Design review of a nanobody against quinol monooxygenase YgiN

The starting design is a 119-residue nanobody (VHH) that sits across a helical stretch and a strand of its target, quinol monooxygenase YgiN from Bacteroidota. All structures and changes in binding described here are computed, not measured.

Target sequence, possibly one domain of the protein: MKSLKIILIATLMLYNINAMAQKKIEGTLAAITEITPKEGYEKDILNAVKTIQAEASKEPGCLLFSLSTKKDAHNTVVLFEIFKDEAALVSHKEQQHTKDFGKQLQGKCQDNKVTFLNTVSTLHK

Starting nanobody: QVQLQESGGGLVQAGGSLRLSCAASGSTSSILFTGWYRQAPGKLRELVAAIFRSGSAYYADSVKGRFTISRDNAKNTVYLQMNSLKAEDTAVYYCNAFTNLGGRLPDYWGQGTQVTVSS

This is the structural model for those sequences.
């Protein structure tokens, strides 16, 4: 009885520690990409972004790839990407799926803007 | 808006060395990284080495330990030191500048310089 209570308490403490654990990313290279499709190309752009998201997530140096649209301009796609380092960005740029993405966007964007960021910290569960 | 001029190519015997130079002019502050690519006849162009504004370097596996990329900021010039050259290093070498101009990411290319490694 005493040993079972001790094991149960330790298991609950380990469970709570794991449930509260945060994952932290620091010192990496990040990018925000904003893509506004031309009228009539909204689905083409969204599909192209979903495709590169799936492919880029397989790259060891791509740590995060978040796909959103602006809440008040829902056709504008916003990507937030985190790469391990500058070498990972170069590797990503050289992937065939990245080159294909660039071709898929040609002539279809009203605006396409990239902002590079130095990661201070990113916390996630 | 960035112009690149390569130099330093030529004919060299296997096991020898060459140093390539890439001088940049124009909007050089927009350069995120400068890369050396090469293209042999009948082959796709491949990235060989790159150097970032931070000074970090990337190397293709085929050249690690033999090639060194470096930068002289005062001259806006990037160098590729190529040692222990092999016949398979024979190619046209191109300098590339990857830039950020107001959120757009254009590439700029030099005209290329021939490197020929003889046995």
């Amino acid at each position: 009885m005493k040993s079972l209570k001790i094991i149960l308490i330790a298991t609950l403490m380990l469970y709570n520690i794991n449930a509260m654990a945060q994952k932290k990313i620091e010192g990496t290279l990040a990018a925000i990409t904003e893509i506004t499709p031309k009228e009539g190309y909204e689905k083409d752009i969204l599909n192209a972004v979903k495709t590169i998201q799936a492919e880029a997530s397989k790259e060891p140096g791509c740590l995060l790839f978040s796909l959103s649209t602006k809440k008040d301009a829902h056709n504008t796609v916003v990507l937030f990407e985190i790469f391990k380092d500058e070498a990972a960005l170069v590797s990503h740029k050289e992937q065939q799926h990245t080159k294909d993405f660039g071709k898929q966007l040609q002539g279809k964007c009203q605006d396409n803007k990239v902002t590079f960021l130095n990661t201070v910290s990113t916390l996630h569960k | 808006q960035v112009q690149l001029q390569e130099s330093g190519g030529g004919l060299v015997q296997a096991g020898g060395s060459l140093r390539l130079s890439c001088a940049a002019s124009g909007s050089t502050s927009s350069i995120l990284f400068t890369g050396w690519y090469r293209q042999a006849p009948g082959k796709l162009r491949e990235l060989v080495a790159a150097i970032f504004r931070s000074g970090s370097a990337y190397y293709a596996d085929s050249v690690k330990g033999r090639f060194t990329i470096s930068r002289d900021n005062a001259k806006n010039t990037v160098y590729l030191q190529m040692n222990s050259l092999k016949a398979e290093d024979t190619a046209v070498y191109y300098c590339n500048a990857f830039t950020n101009l107001g959120g757009r990411l254009p590439d700029y290319w030099g005209q290329g310089t021939q490197v020929t490694v003889s046995s």

Numbering runs sequentially along each chain and follows no antibody scheme. On the target's helix, E86 takes hydrogen bonds from the binder's S54 and S56, V90 lies against its F33, F52 and Y58, and E94 meets framework residues Y37 and L47. Target K93 rests against binder F33 and F98 and forms a salt bridge with D107. Along the strand, the binder's G103 pairs backbone to backbone with target V114, R104 forms a salt bridge with D111, and L32 and L105 cover F116.

The first candidate is P106G, in CDR3. All told, it is predicted to bind more strongly than the start. Neither proline nor glycine holds a steady target contact here, but the binder's N100 now packs against target F116. Removing the proline ring may let the loop settle better along the strand. P106G is carried forward as the running best.

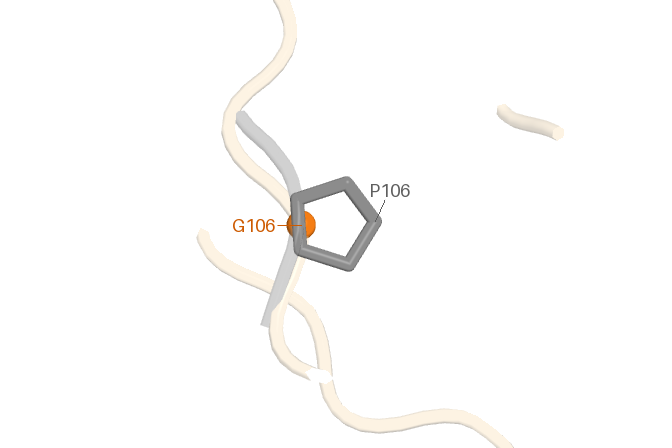
P106G, with no target residue near enough to draw; close-ups show the old side chain in gray, the new one in orange and target residues in blue. Here and below, any dashes link polar atoms that lie close in one sampled model; the text follows the consensus of the predictions, so the two can differ.

Checked in silico, S54T in CDR2 looks like a wash. Threonine keeps the hydroxyl and the hydrogen bond to target E86, and its extra methyl group seems to add nothing. Serine stays.

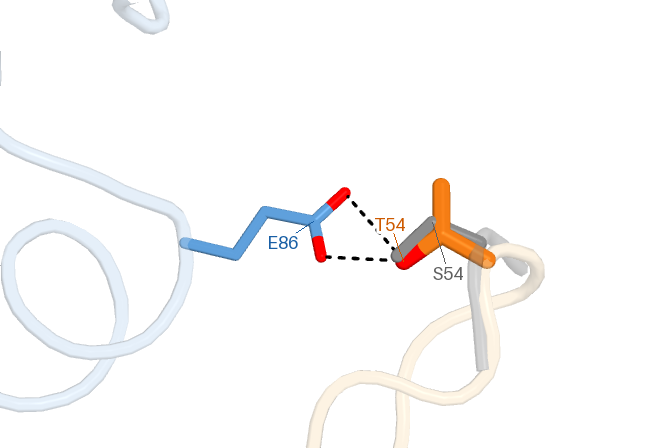
S54T beside target E86.

With N100D in CDR3, engagement with the target likely fades sharply. In the running best, asparagine hydrogen-bonds to the backbone of target V114 and packs against F116, whereas aspartate only grazes them. Binder Y58 also loses target V90, while L47 picks it up. Aspartate is nearly the same shape, so the probable cause is trading an amide that can donate a hydrogen bond for a charge beside a nonpolar patch. The mutation is dropped.

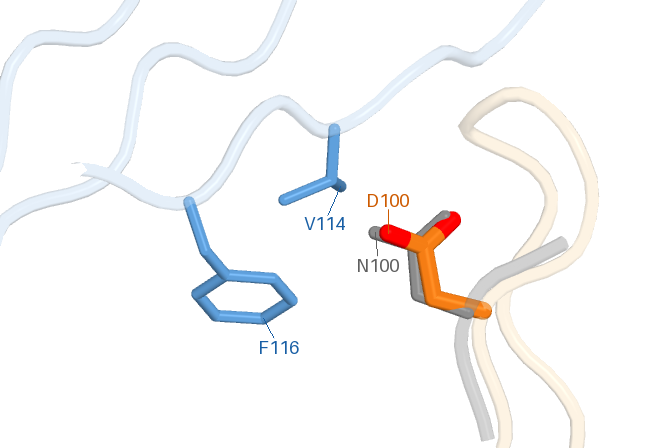
N100D beside target V114 and F116.

F33I+L105I, spanning CDR1 and CDR3, is predicted to bind much more weakly. Where F33 lay against target V90 and K93, isoleucine just brushes L89 and V90, and the salt bridge from binder D107 to K93 disappears. I105 keeps leucine's contacts with V114 and F116, and binder F98 gains F116. The contacts point toward the lost ring at 33, but the two mutations are not separated. Neither is kept.

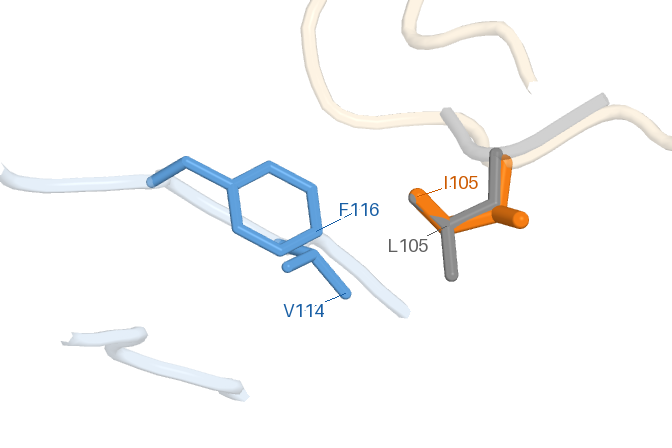
L105I beside target V114 and F116.

A50I, in CDR2, looks like a downgrade in the model. Isoleucine packs against target V90 as alanine does in the running best, but binder L47 loses E94 and Y58 loses V90. The larger side chain may crowd its neighbors off the helix, and it is not kept.

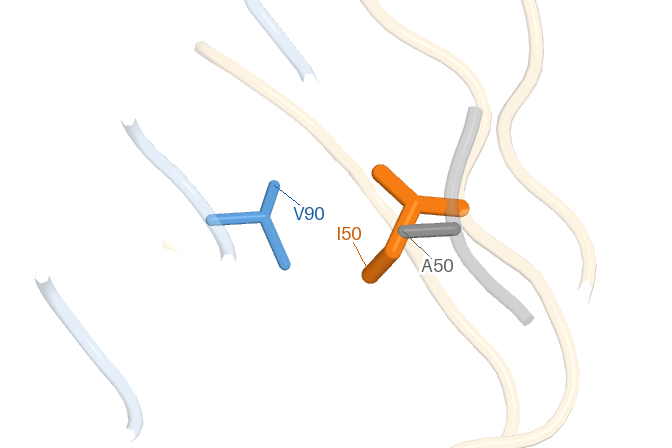
A50I beside target V90.

With A50L, engagement likely weakens relative to the running best. Leucine also reaches target V90 and costs the same L47 and Y58 contacts, along with the packing of binder N100 against F116. Two differently branched side chains give the same result, which suggests that size is the problem. Alanine stays.

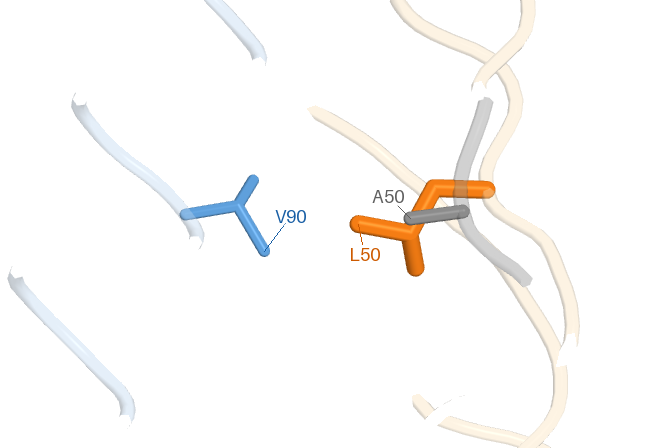
A50L beside target V90.

F98D, in CDR3, is expected to bind far more weakly. Phenylalanine packs against target K93, while the aspartate variant yields no reliable placement on the target. An acid might seem a natural partner for lysine, but binder D107 already supplies that charge, and the ring probably serves to cover the lysine's hydrocarbon stem. F98 stays.

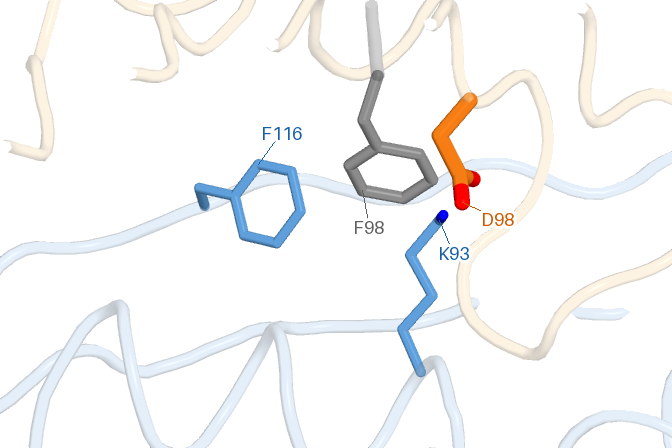
F98D with target K93 and F116.

In silico, L32V in CDR1 looks like an upgrade. Valine still packs against target F116, and binder F98 now reaches that ring as well. The shorter side chain plausibly makes room for F98 while keeping the patch nonpolar. L32V joins P106G in the running best.

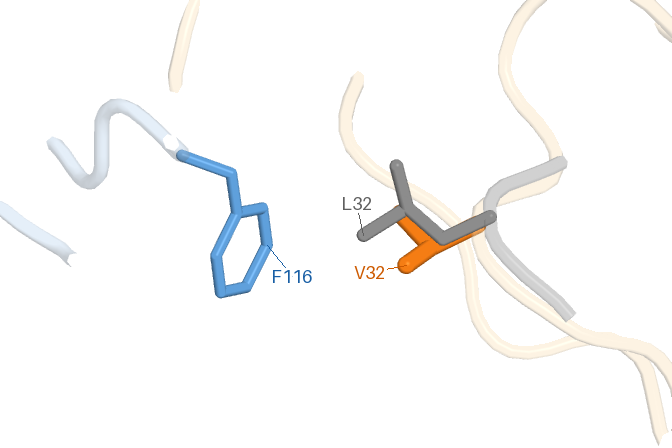
L32V beside target F116.

With F52K in CDR2, engagement likely falls steeply. The phenylalanine spans target E86, L89 and V90, and with lysine the model cannot settle on a binding position. The chance to pair with E86 apparently does not make up for a broad nonpolar face over L89 and V90. The mutation is dropped.

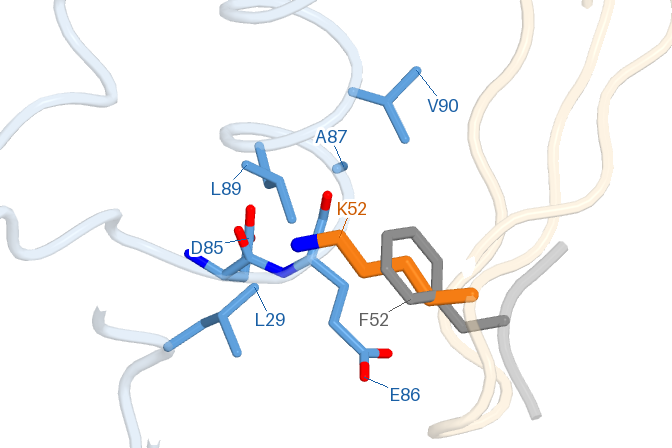
F52K laid onto the earlier design's pose, with target L29, D85, E86, A87, L89 and V90.

Y58V+N100M, in CDR2 and CDR3, is predicted to bind much more weakly. Valine keeps tyrosine's contact with target A87 but not V90, and methionine keeps F116 but lacks the hydrogen bond to the V114 backbone. Binder A50 loses V90 and F52 loses L89, while L47 gains V90 and N96 gains a hydrogen bond to K93. Both parts of the site are disturbed, so neither mutation can be singled out, and both are discarded.

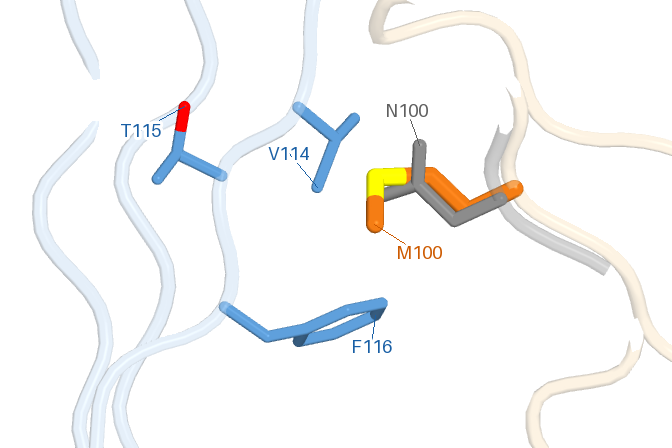
N100M with target V114, T115 and F116.

Modelled, G103Y in CDR3 is a major downgrade. Glycine pairs its backbone with that of target V114, and the tyrosine variant has no dependable bound arrangement. So close an approach may leave no room for a ring, or may require a backbone shape that favors glycine. G103 stays.

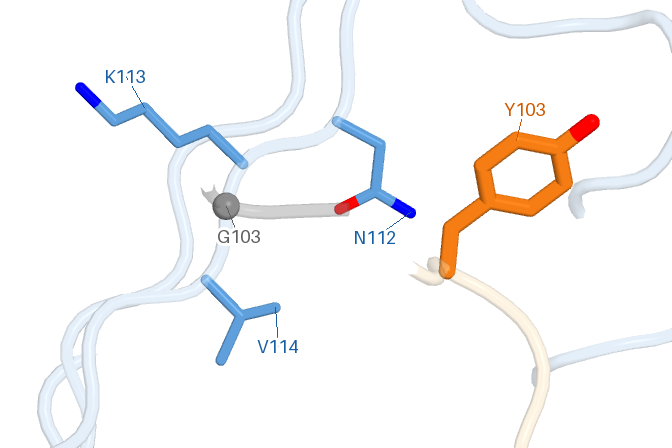
G103Y laid onto the earlier design's pose, with target N112, K113 and V114.

With F33Y+R53P, in CDR1 and CDR2, engagement likely strengthens. Tyrosine packs against target V90 and K93 just as phenylalanine does, and position 53 has no steady target contact before or after. The contacts do not explain the gain. Proline might stiffen CDR2, or the hydroxyl might suit the polar surroundings of K93, but neither mutation is tried alone. Both enter the running best.

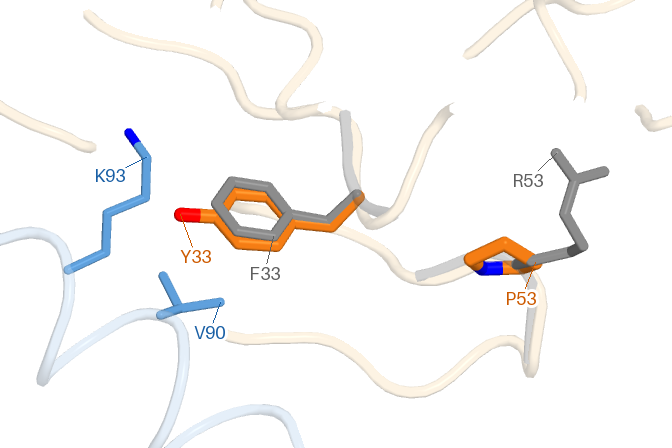
F33Y+R53P with target V90 and K93.

All told, F52R is predicted to bind far more weakly. The ring's packing against target E86, L89 and V90 is given up, and no trustworthy complex emerges. Arginine thus behaves like lysine, supporting the view that this position needs nonpolar cover more than a positive charge. F52 stays.

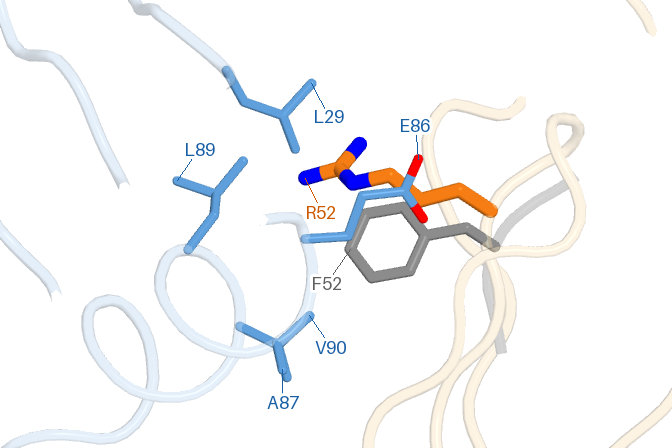
F52R with target L29, E86, A87, L89 and V90.

N100L looks like a large downgrade in silico. Leucine packs against target V114 and F116 but cannot make asparagine's side-chain hydrogen bond, and binder S56 stops packing against E86. Taken with N100D, this suggests that neither similar shape nor nonpolar contact replaces the neutral amide. Asparagine stays.

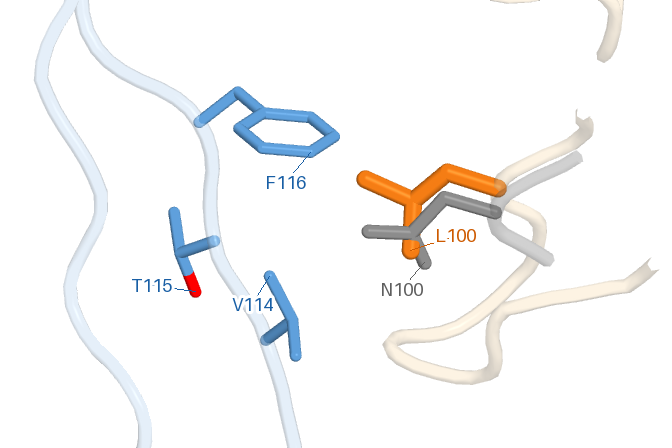
N100L with target V114, T115 and F116.

With F52K+N100W, engagement likely drops sharply. The pair removes both the ring on the target's helix and the amide bonded to its V114 backbone, and the model finds no convincing placement. F52K alone already does this on an earlier running best, so little can be learned about tryptophan. Neither is kept.

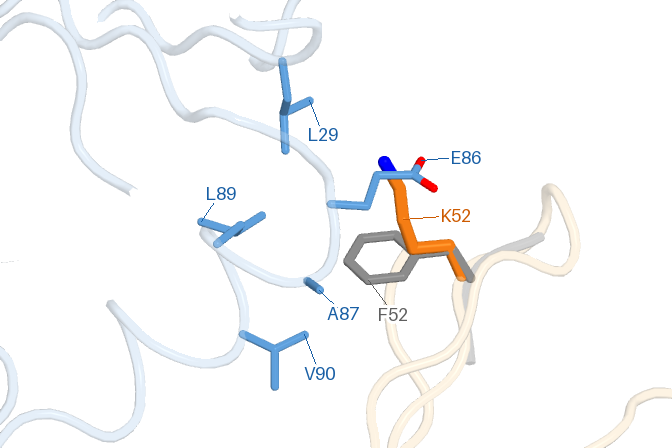
F52K laid onto the earlier design's pose, with target L29, E86, A87, L89 and V90.

S56L+F98G, in CDR2 and CDR3, is expected to bind much more weakly. Serine hydrogen-bonds to and packs against target E86, and phenylalanine covers K93 and F116; without them, the binding position is unresolved. Losing the ring could be enough, as F98D suggests, but the share due to S56L is unknown. Both are discarded.

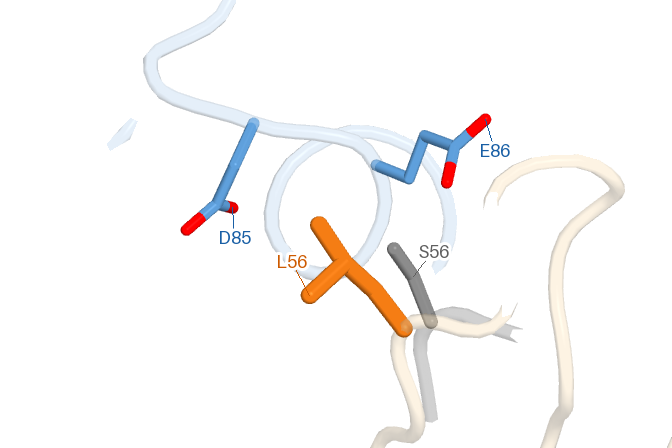
S56L laid onto the earlier design's pose, with target D85 and E86.

The best design overall is L32V+F33Y+R53P+P106G. It has a confidently modelled interface and is predicted to bind far better than the start.

Final nanobody: QVQLQESGGGLVQAGGSLRLSCAASGSTSSIVYTGWYRQAPGKLRELVAAIFPSGSAYYADSVKGRFTISRDNAKNTVYLQMNSLKAEDTAVYYCNAFTNLGGRLGDYWGQGTQVTVSS

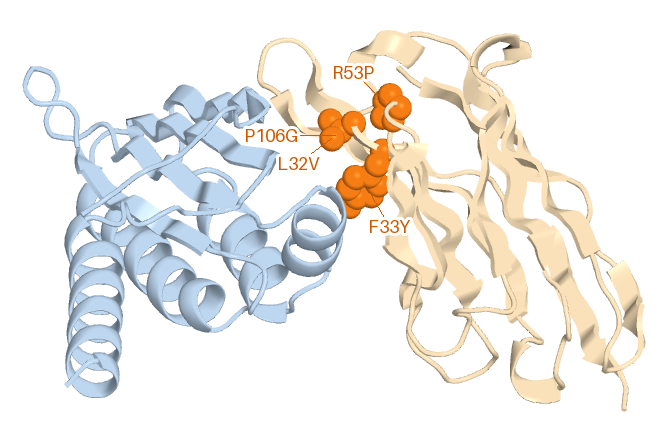
The whole final complex, with the target in pale blue, the binder in pale orange and the side chains that differ from the start as orange spheres.

Against the target's helix, the predictions favor aromatic cover for L89, V90 and K93, supplied by binder Y33, F52 and F98, with a small alanine at 50. Y58 on A87 and V90, hydroxyls at 54 and 56 for E86, Y37 and L47 on E94, and D107 for K93 complete that face, though their individual importance is not established. Serine and threonine serve about equally at 54.

Along the strand, the predictions favor asparagine at 100 and glycine at 103, both bonding to the target's V114 backbone, and nonpolar packing around F116 from V32, F98 and L105. Away from direct contact, they favor glycine at 106, and proline at 53 as tried together with Y33. They argue against a positive charge at 52, an acid at 98 or 100, leucine in place of the amide at 100, and added bulk at 50 or 103.